Designing a Minibinder for the Bacterial HU Protein

The target is a member of the HU family, small bacterial proteins that bind and bend DNA. Its site is a largely nonpolar surface formed by helices, strands and the loops beside them, with some charged residues among the hydrophobic ones.

Target sequence: MNKSELVDKVANAADLSNAAAQKAVDALIDTVKTAVSSGDKVTLPGFGAWSRTERKARMGRNPRTGEPVQIAASKGVKFTAGAGFKSAVKS

Starting binder sequence: SEIDEQIDKDAEEMASKLAKIIVAANGDSEDEDNPYKGKTEEEGRKLFAKVMRAVLRALVEEES

All structures and shifts in binding described here are computed predictions, not experimental observations.

The binder has 64 residues, arranged as two helices joined by a long loop. In the first helix, Asp10 hydrogen-bonds to the backbone of target Gly46 and Phe47, while Met14 and Leu18 supply nonpolar contacts. In the loop, Asp31 forms a salt bridge with target Lys23. The second helix lays a hydrophobic face against the target. Each variant is made from the running best and compared with it, beginning with this starting design.

The first variant combines Val55Ser and Leu56His, and it scores far below the starting design. In the binder's second helix, Val55 rests against target Leu6, and Leu56 against target Leu44 and Phe47. The variant cannot be placed reliably on the target, so its new contacts are unknown. Polar side chains probably pay to shed water here without finding partners, although the two effects cannot be separated. Neither change is kept.

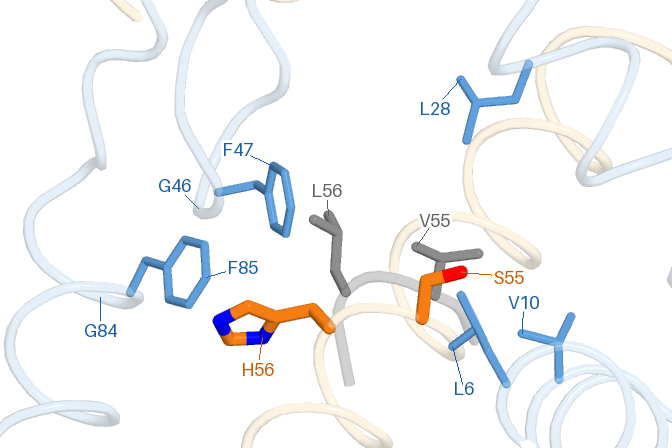
Val55Ser and Leu56His, with old side chains in gray, new ones in orange, and target residues including Leu6, Leu28 and Phe47 in blue. These views use one predicted model apiece and draw its polar contacts as dashes; the text goes by what most predictions agree on, which may be fewer bonds.

Gln6Met with Glu63Ala is predicted to boost binding. In the first helix, Gln6 touches target Gly46, and methionine keeps that contact while reaching target Gly84. Near the end of the second helix, Glu63 lies against target Val89, whereas alanine meets target Phe85. Elsewhere, binder Glu62 gains a hydrogen bond to the backbone of target Met1, and Met14, Ile21 and Ile22 give up some packing. Both changes put nonpolar groups against nonpolar surface, a plausible source of the gain, but neither can be credited alone. This variant becomes the running best.

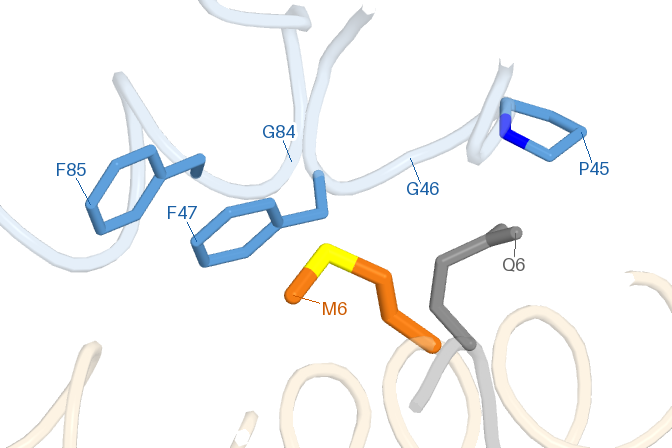
Gln6Met beside target Pro45, Gly46, Phe47, Gly84 and Phe85.

Glu62Asp leaves predicted affinity about the same. Aspartate keeps the negative charge with one less methylene group, and it still touches target Met1 but loses the backbone hydrogen bond. That bond apparently contributes little, perhaps because water competes well at the end of a chain. Glu62 stays.

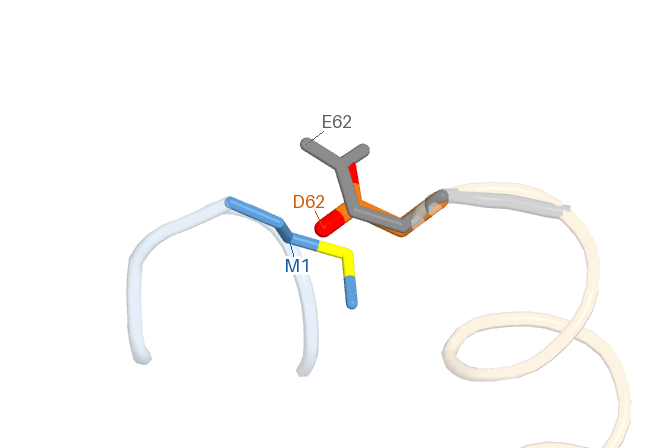
Glu62Asp next to target Met1.

With Val23Ala and Ala63Glu, the modelled interaction gets much weaker. Val23, in the first helix, has no consistent contact with the target, while Ala63 sits against target Phe85. No dependable bound structure emerges for the variant. Trimming valine might loosen the binder's own fold, and glutamate returns a charge to a nonpolar patch. However, the starting design docks with Glu63 in place, so that charge seems unlikely to be the whole explanation. Both changes are dropped.

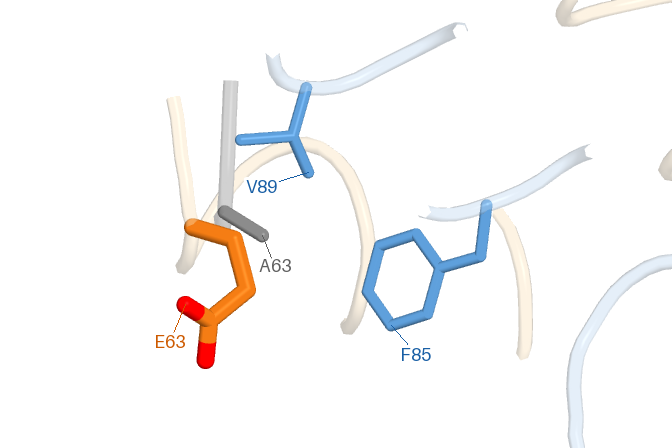
Ala63Glu with target Phe85 and Val89.

Together, Tyr36Phe and Leu59Asn are predicted to destabilize the complex severely. Tyr36 in the binder's loop contacts target Ala27, and Leu59 in the second helix contacts target Phe47. The variant's position on the target is too uncertain to show what replaces these contacts. Exchanging leucine for a polar residue that favors helices less looks more disruptive than removing a hydroxyl from a ring, but either could contribute. The running best is unchanged.

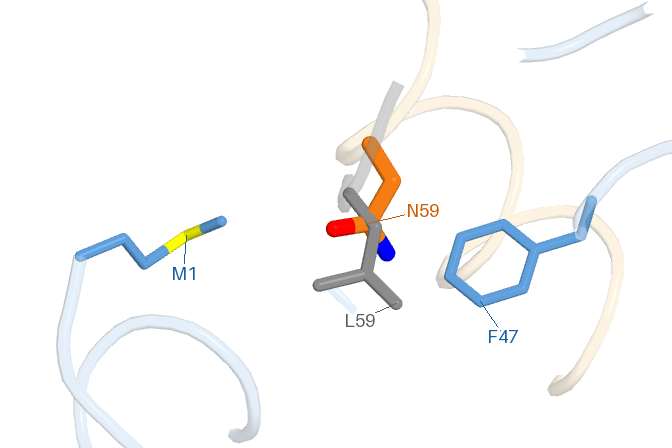
Leu59Asn near target Met1 and Phe47.

Val51Leu makes predicted affinity decrease sharply. Val51, in the second helix, fits against the small target residue Ala24, and with leucine there is no trustworthy docked arrangement. Both side chains are hydrophobic, so shape is the likely cause: leucine extends farther from the backbone and may hold two closely fitted helices apart. Even a chemically conservative change can be costly where space is tight. Val51 is retained.

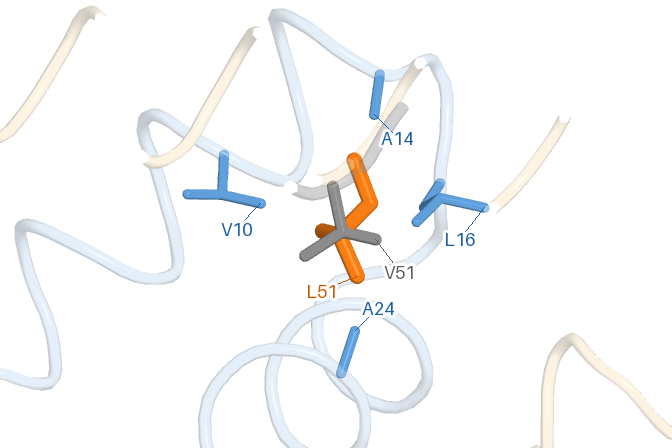
Val51Leu among target Val10, Ala14, Leu16 and Ala24.

The Asn26Val variant scores below the running best. At the end of the first helix, Asn26 only grazes target Ala27, and valine makes no lasting contact. Binder Ile22 and Tyr36 both lose their packing against target Ala27, while Ile22 picks up target Thr31 and binder Pro35 picks up target Lys23. Asparagine often adopts helix-ending conformations that are difficult for a beta-branched residue, so valine may act indirectly by reshaping the turn into the loop. The change is discarded.

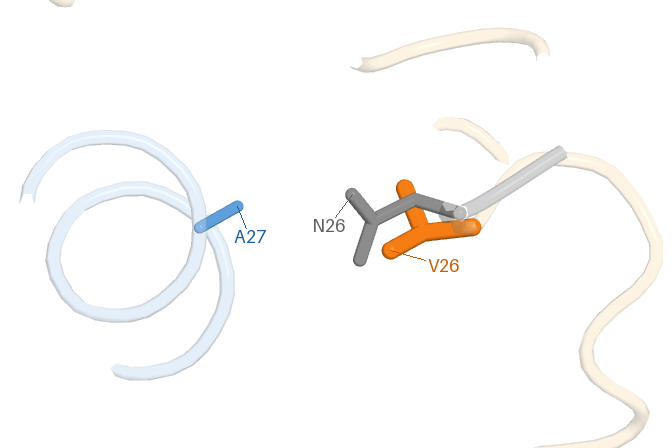
Asn26Val alongside target Ala27.

Ala58Gly is predicted to diminish binding. Ala58 nestles against target Met1 and Lys9, which glycine hardly reaches. Removing the methyl group probably costs packing, and the flexibility of glycine may also make the second helix less stable. Alanine remains at this position.

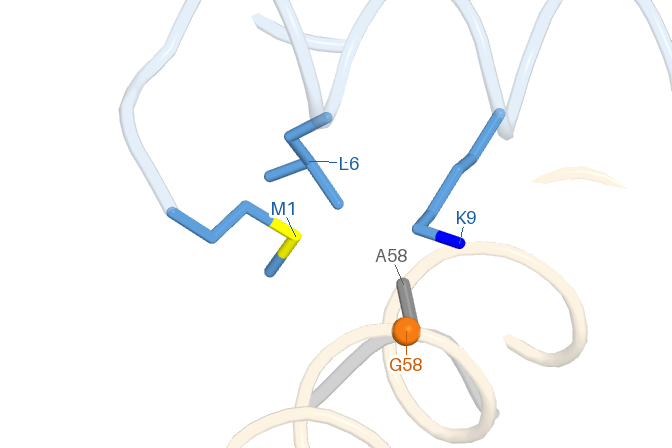
Ala58Gly with target Met1, Leu6 and Lys9.

When Asp10Phe is paired with Ala63Glu, predicted affinity decreases greatly. Asp10 lies against target Leu44 and Gly46 and hydrogen-bonds to the backbone of Gly46 and Phe47. Phenylalanine contacts target Leu44, Phe47 and Trp50, but its ring cannot replace those bonds. Glu63 loses alanine's contact with target Phe85, and binder Met6, Glu13 and Leu59 part from target Gly46, Pro45 and Phe47, respectively. Gains elsewhere, including a salt bridge from binder Glu61 to target Lys9, do not compensate. The missing hydrogen bonds are a reasonable suspect, though this pair does not isolate them. Neither change is carried forward.

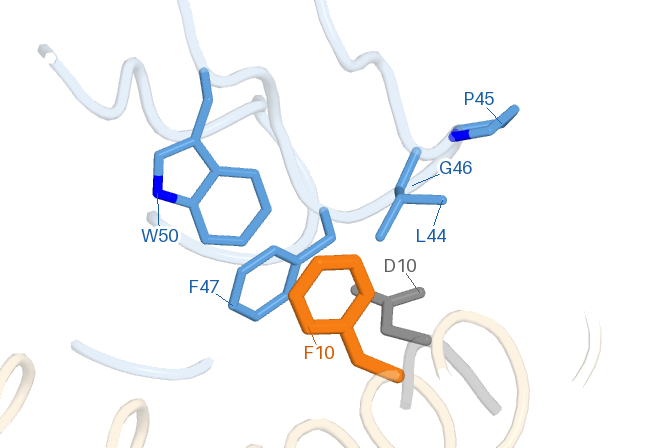
Asp10Phe beside target Leu44, Pro45, Gly46, Phe47 and Trp50.

The modelled interaction gets weaker with Gly44Ala and Ala63Glu. Binder position 44, in the second helix, makes no regular contact with the target as either residue. Position 63 trades target Phe85 for Val89, its partner in the starting design. Meanwhile, binder Leu56 gains contact with target Leu44, and binder Val55 loses target Leu28. The result fits a preference for alanine at 63, but an effect of Gly44Ala within the binder cannot be excluded. The running best stands.

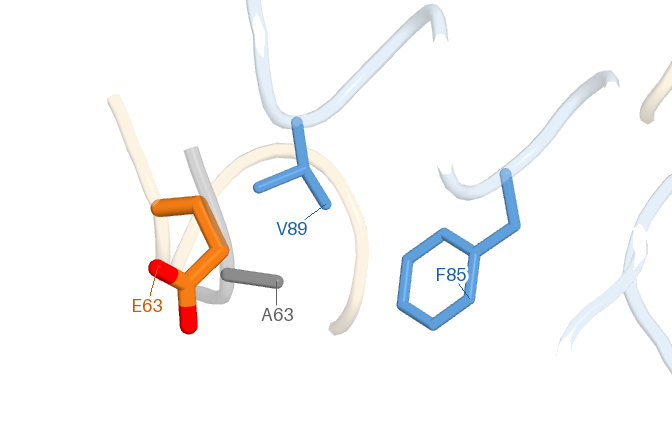
Target Phe85 and Val89 around the Ala63Glu change.

Asp10Leu, made alone, scores far below the running best. Leucine touches target Leu44, Pro45 and Phe47, but the backbone hydrogen bonds disappear. Binder Met6 also leaves target Gly46 and Gly84, and binder Leu59 leaves target Phe47, although the salt bridge from Glu61 to target Lys9 appears again. Both hydrophobic replacements tried at position 10 thus accompany large losses. The likely reason is that the target backbone here needs a hydrogen-bond acceptor, and that supplying one helps align the neighboring contacts. Asp10 is kept.

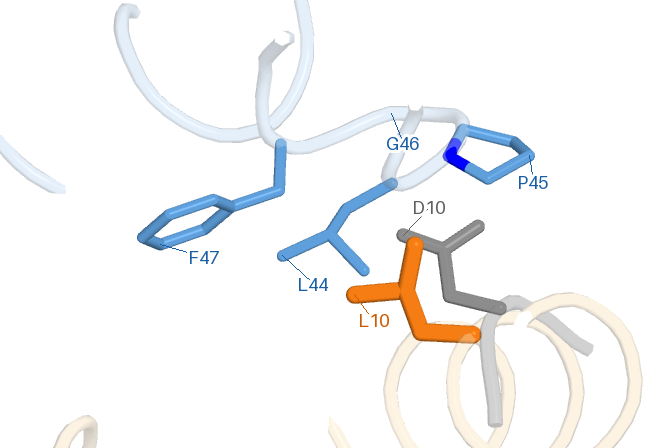
Asp10Leu against target Leu44, Pro45, Gly46 and Phe47.

Asp31Gly is predicted to destabilize the complex. Asp31 pairs with target Lys23, and glycine removes this salt bridge without making a stable contact of its own. Binder Tyr36 also loses target Ala27, while Pro35 gains target Lys23 and Ser64 bonds to the backbone of target Ala88. The lost charge pair, possibly with a more mobile loop, offers the simplest explanation. The change is not adopted.

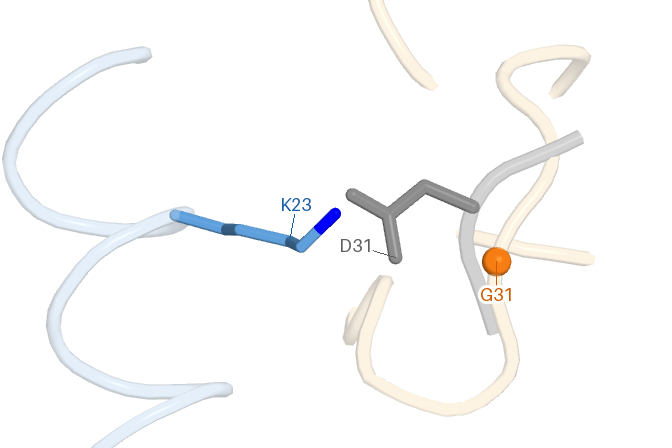
Asp31Gly opposite target Lys23.

Predicted affinity decreases with the combination of Met6Arg and Glu42Asp. Arginine preserves methionine's contact with target Gly46 but not the one with Gly84. Binder position 42, in the second helix, has no persistent target contact before or after. A charged group may suit the space between the two target glycines less well than methionine does, although aspartate could also weaken the second helix. Met6 and Glu42 remain.

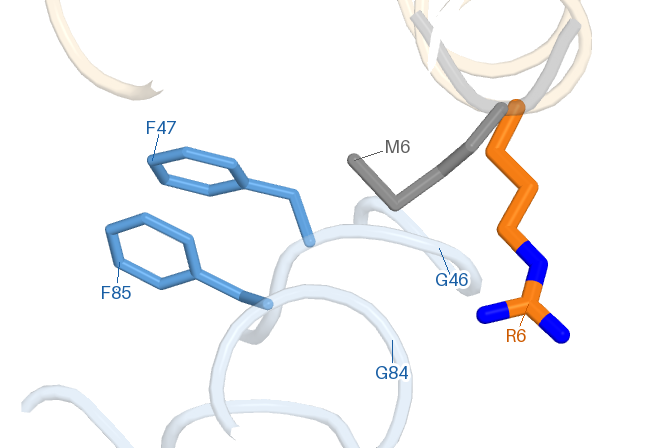
Met6Arg near target Gly46, Phe47, Gly84 and Phe85.

Leu18Tyr is predicted to stabilize the complex. From the first helix, Leu18 contacts target Thr31. Tyrosine maintains that contact, extends to target Val42 and forms a hydrogen bond with target Asp40. Its ring and hydroxyl appear well matched to a place where nonpolar surface borders a polar group, enough to outweigh the contacts lost between binder Asp33 and target Lys23 and between binder Val55 and target Leu28. The variant becomes the running best, adding Tyr18 to Met6 and Ala63.

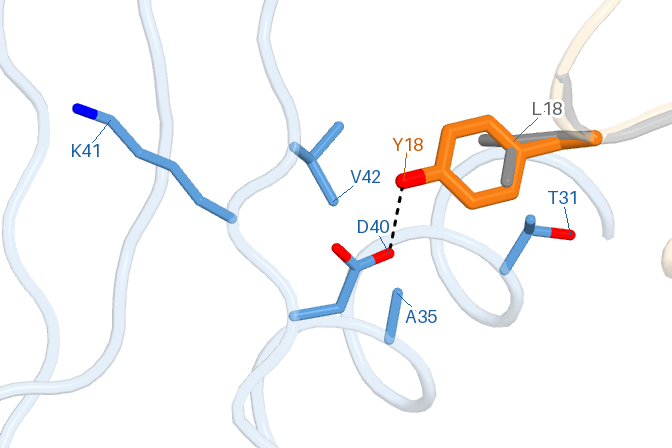
Leu18Tyr with target Thr31, Ala35, Asp40, Lys41 and Val42.

Glu5Lys with Ser64Gln scores about level with the new running best. Position 5 in the first helix does not engage the target with either charge. At the binder's C terminus, Ser64 brushes target Ala88 and Val89, while glutamine hydrogen-bonds to the backbone of Ala88. A bond from a flexible chain end may gain little over bonds to water. Neither change is taken up.

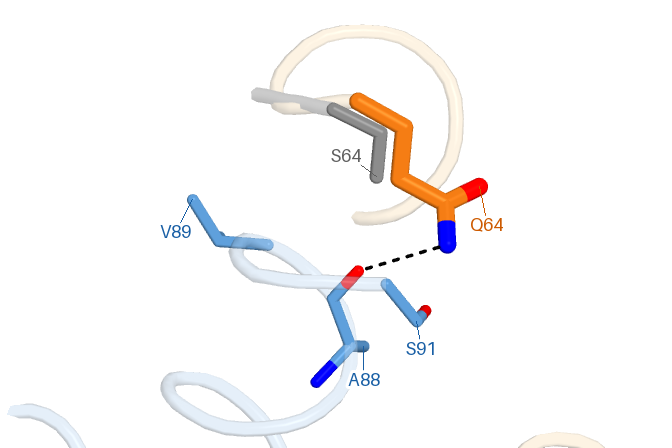
Ser64Gln beside target Ala88, Val89 and Ser91.

With Ile21Leu, the modelled interaction is essentially unchanged. Ile21 in the first helix makes only glancing contact with target Thr31, and leucine settles against it more fully. The closer contact brings no evident benefit, which suggests that this position tolerates either shape. Ile21 stays.

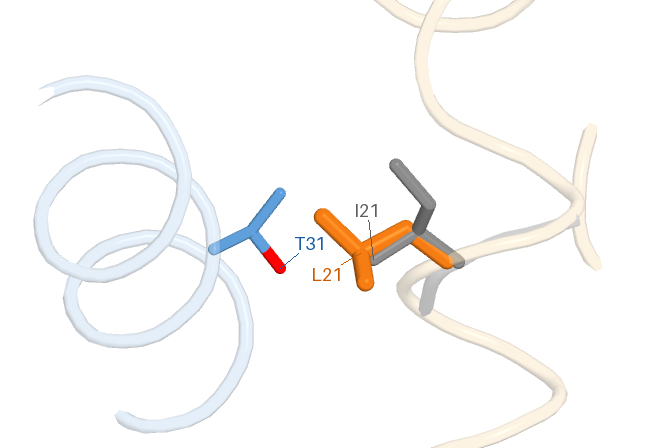
Ile21Leu next to target Thr31.

Glu62Asp, now made in the presence of Tyr18, again has no appreciable effect on predicted binding. As before, aspartate stays against target Met1 and gives up the backbone hydrogen bond. The repeated result supports the inference that this bond is dispensable. The running best keeps Glu62.

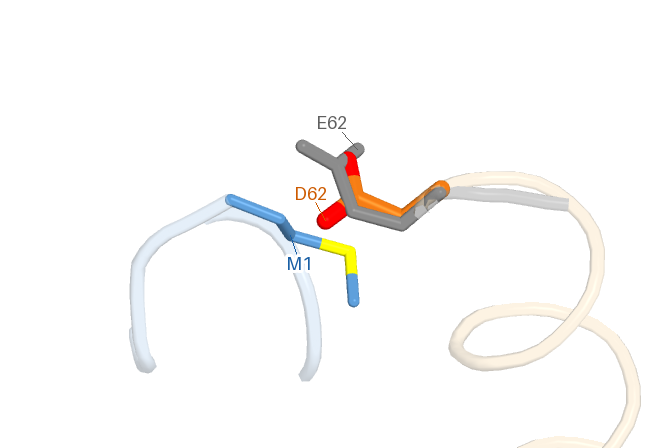
Target Met1 with the Glu62Asp change.

Predicted affinity holds roughly steady with Phe48Met. Phe48 in the second helix presses against target Leu28, whereas methionine scarcely touches it. Binder Val55 regains contact with the same target leucine, which may offset the loss. The change is not carried forward.

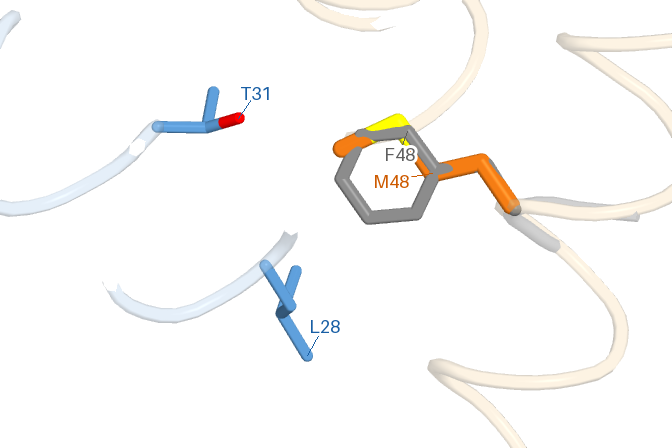
Phe48Met near target Leu28 and Thr31.

The best design overall carries Gln6Met, Leu18Tyr and Glu63Ala. In the predictions it scores far above the starting design, and its interface is modelled with confidence.

Final binder sequence: SEIDEMIDKDAEEMASKYAKIIVAANGDSEDEDNPYKGKTEEEGRKLFAKVMRAVLRALVEEAS

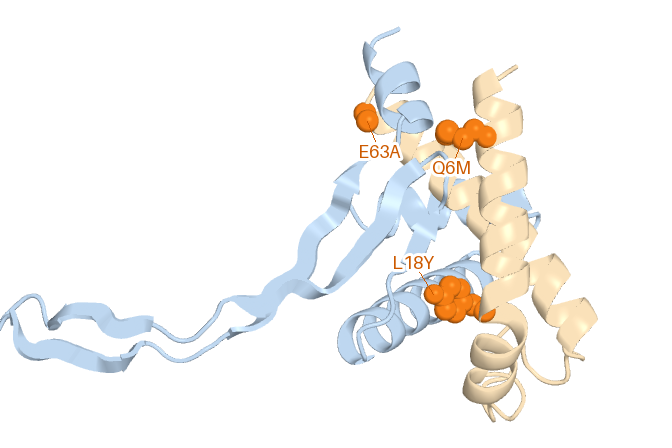
The whole final complex, with the target in pale blue, the binder in pale orange, and the changed side chains Met6, Tyr18 and Ala63 as orange spheres.

The predictions favor a binder with a closely fitted hydrophobic face on its second helix. That face places Val51 against target Ala24, Ala58 against target Met1 and Lys9, and Leu56, Leu59 and Val60 around target Phe47. Size matters along it, since leucine at 51 and glycine at 58 are each disfavored. Polar residues at 55, 56 and 59 also look risky, although they appear only in paired changes. With the same caution, the predictions prefer nonpolar Met6 near target Gly46 and Gly84, and small Ala63 near target Phe85, to charged residues at those positions.

Around this face, the predictions favor specific polar partners: Asp10 for the backbone of target Gly46 and Phe47, Asp31 for target Lys23, and Tyr18 to cover target Thr31 and Val42 while bonding to Asp40. Binder positions 5, 21, 48, 62 and 64 tolerate the replacements tried, and hydrogen bonds near the binder's C terminus seem to add little. Valine at 26 and glycine at 31 are best avoided, as is, above all, a hydrophobic side chain in place of Asp10.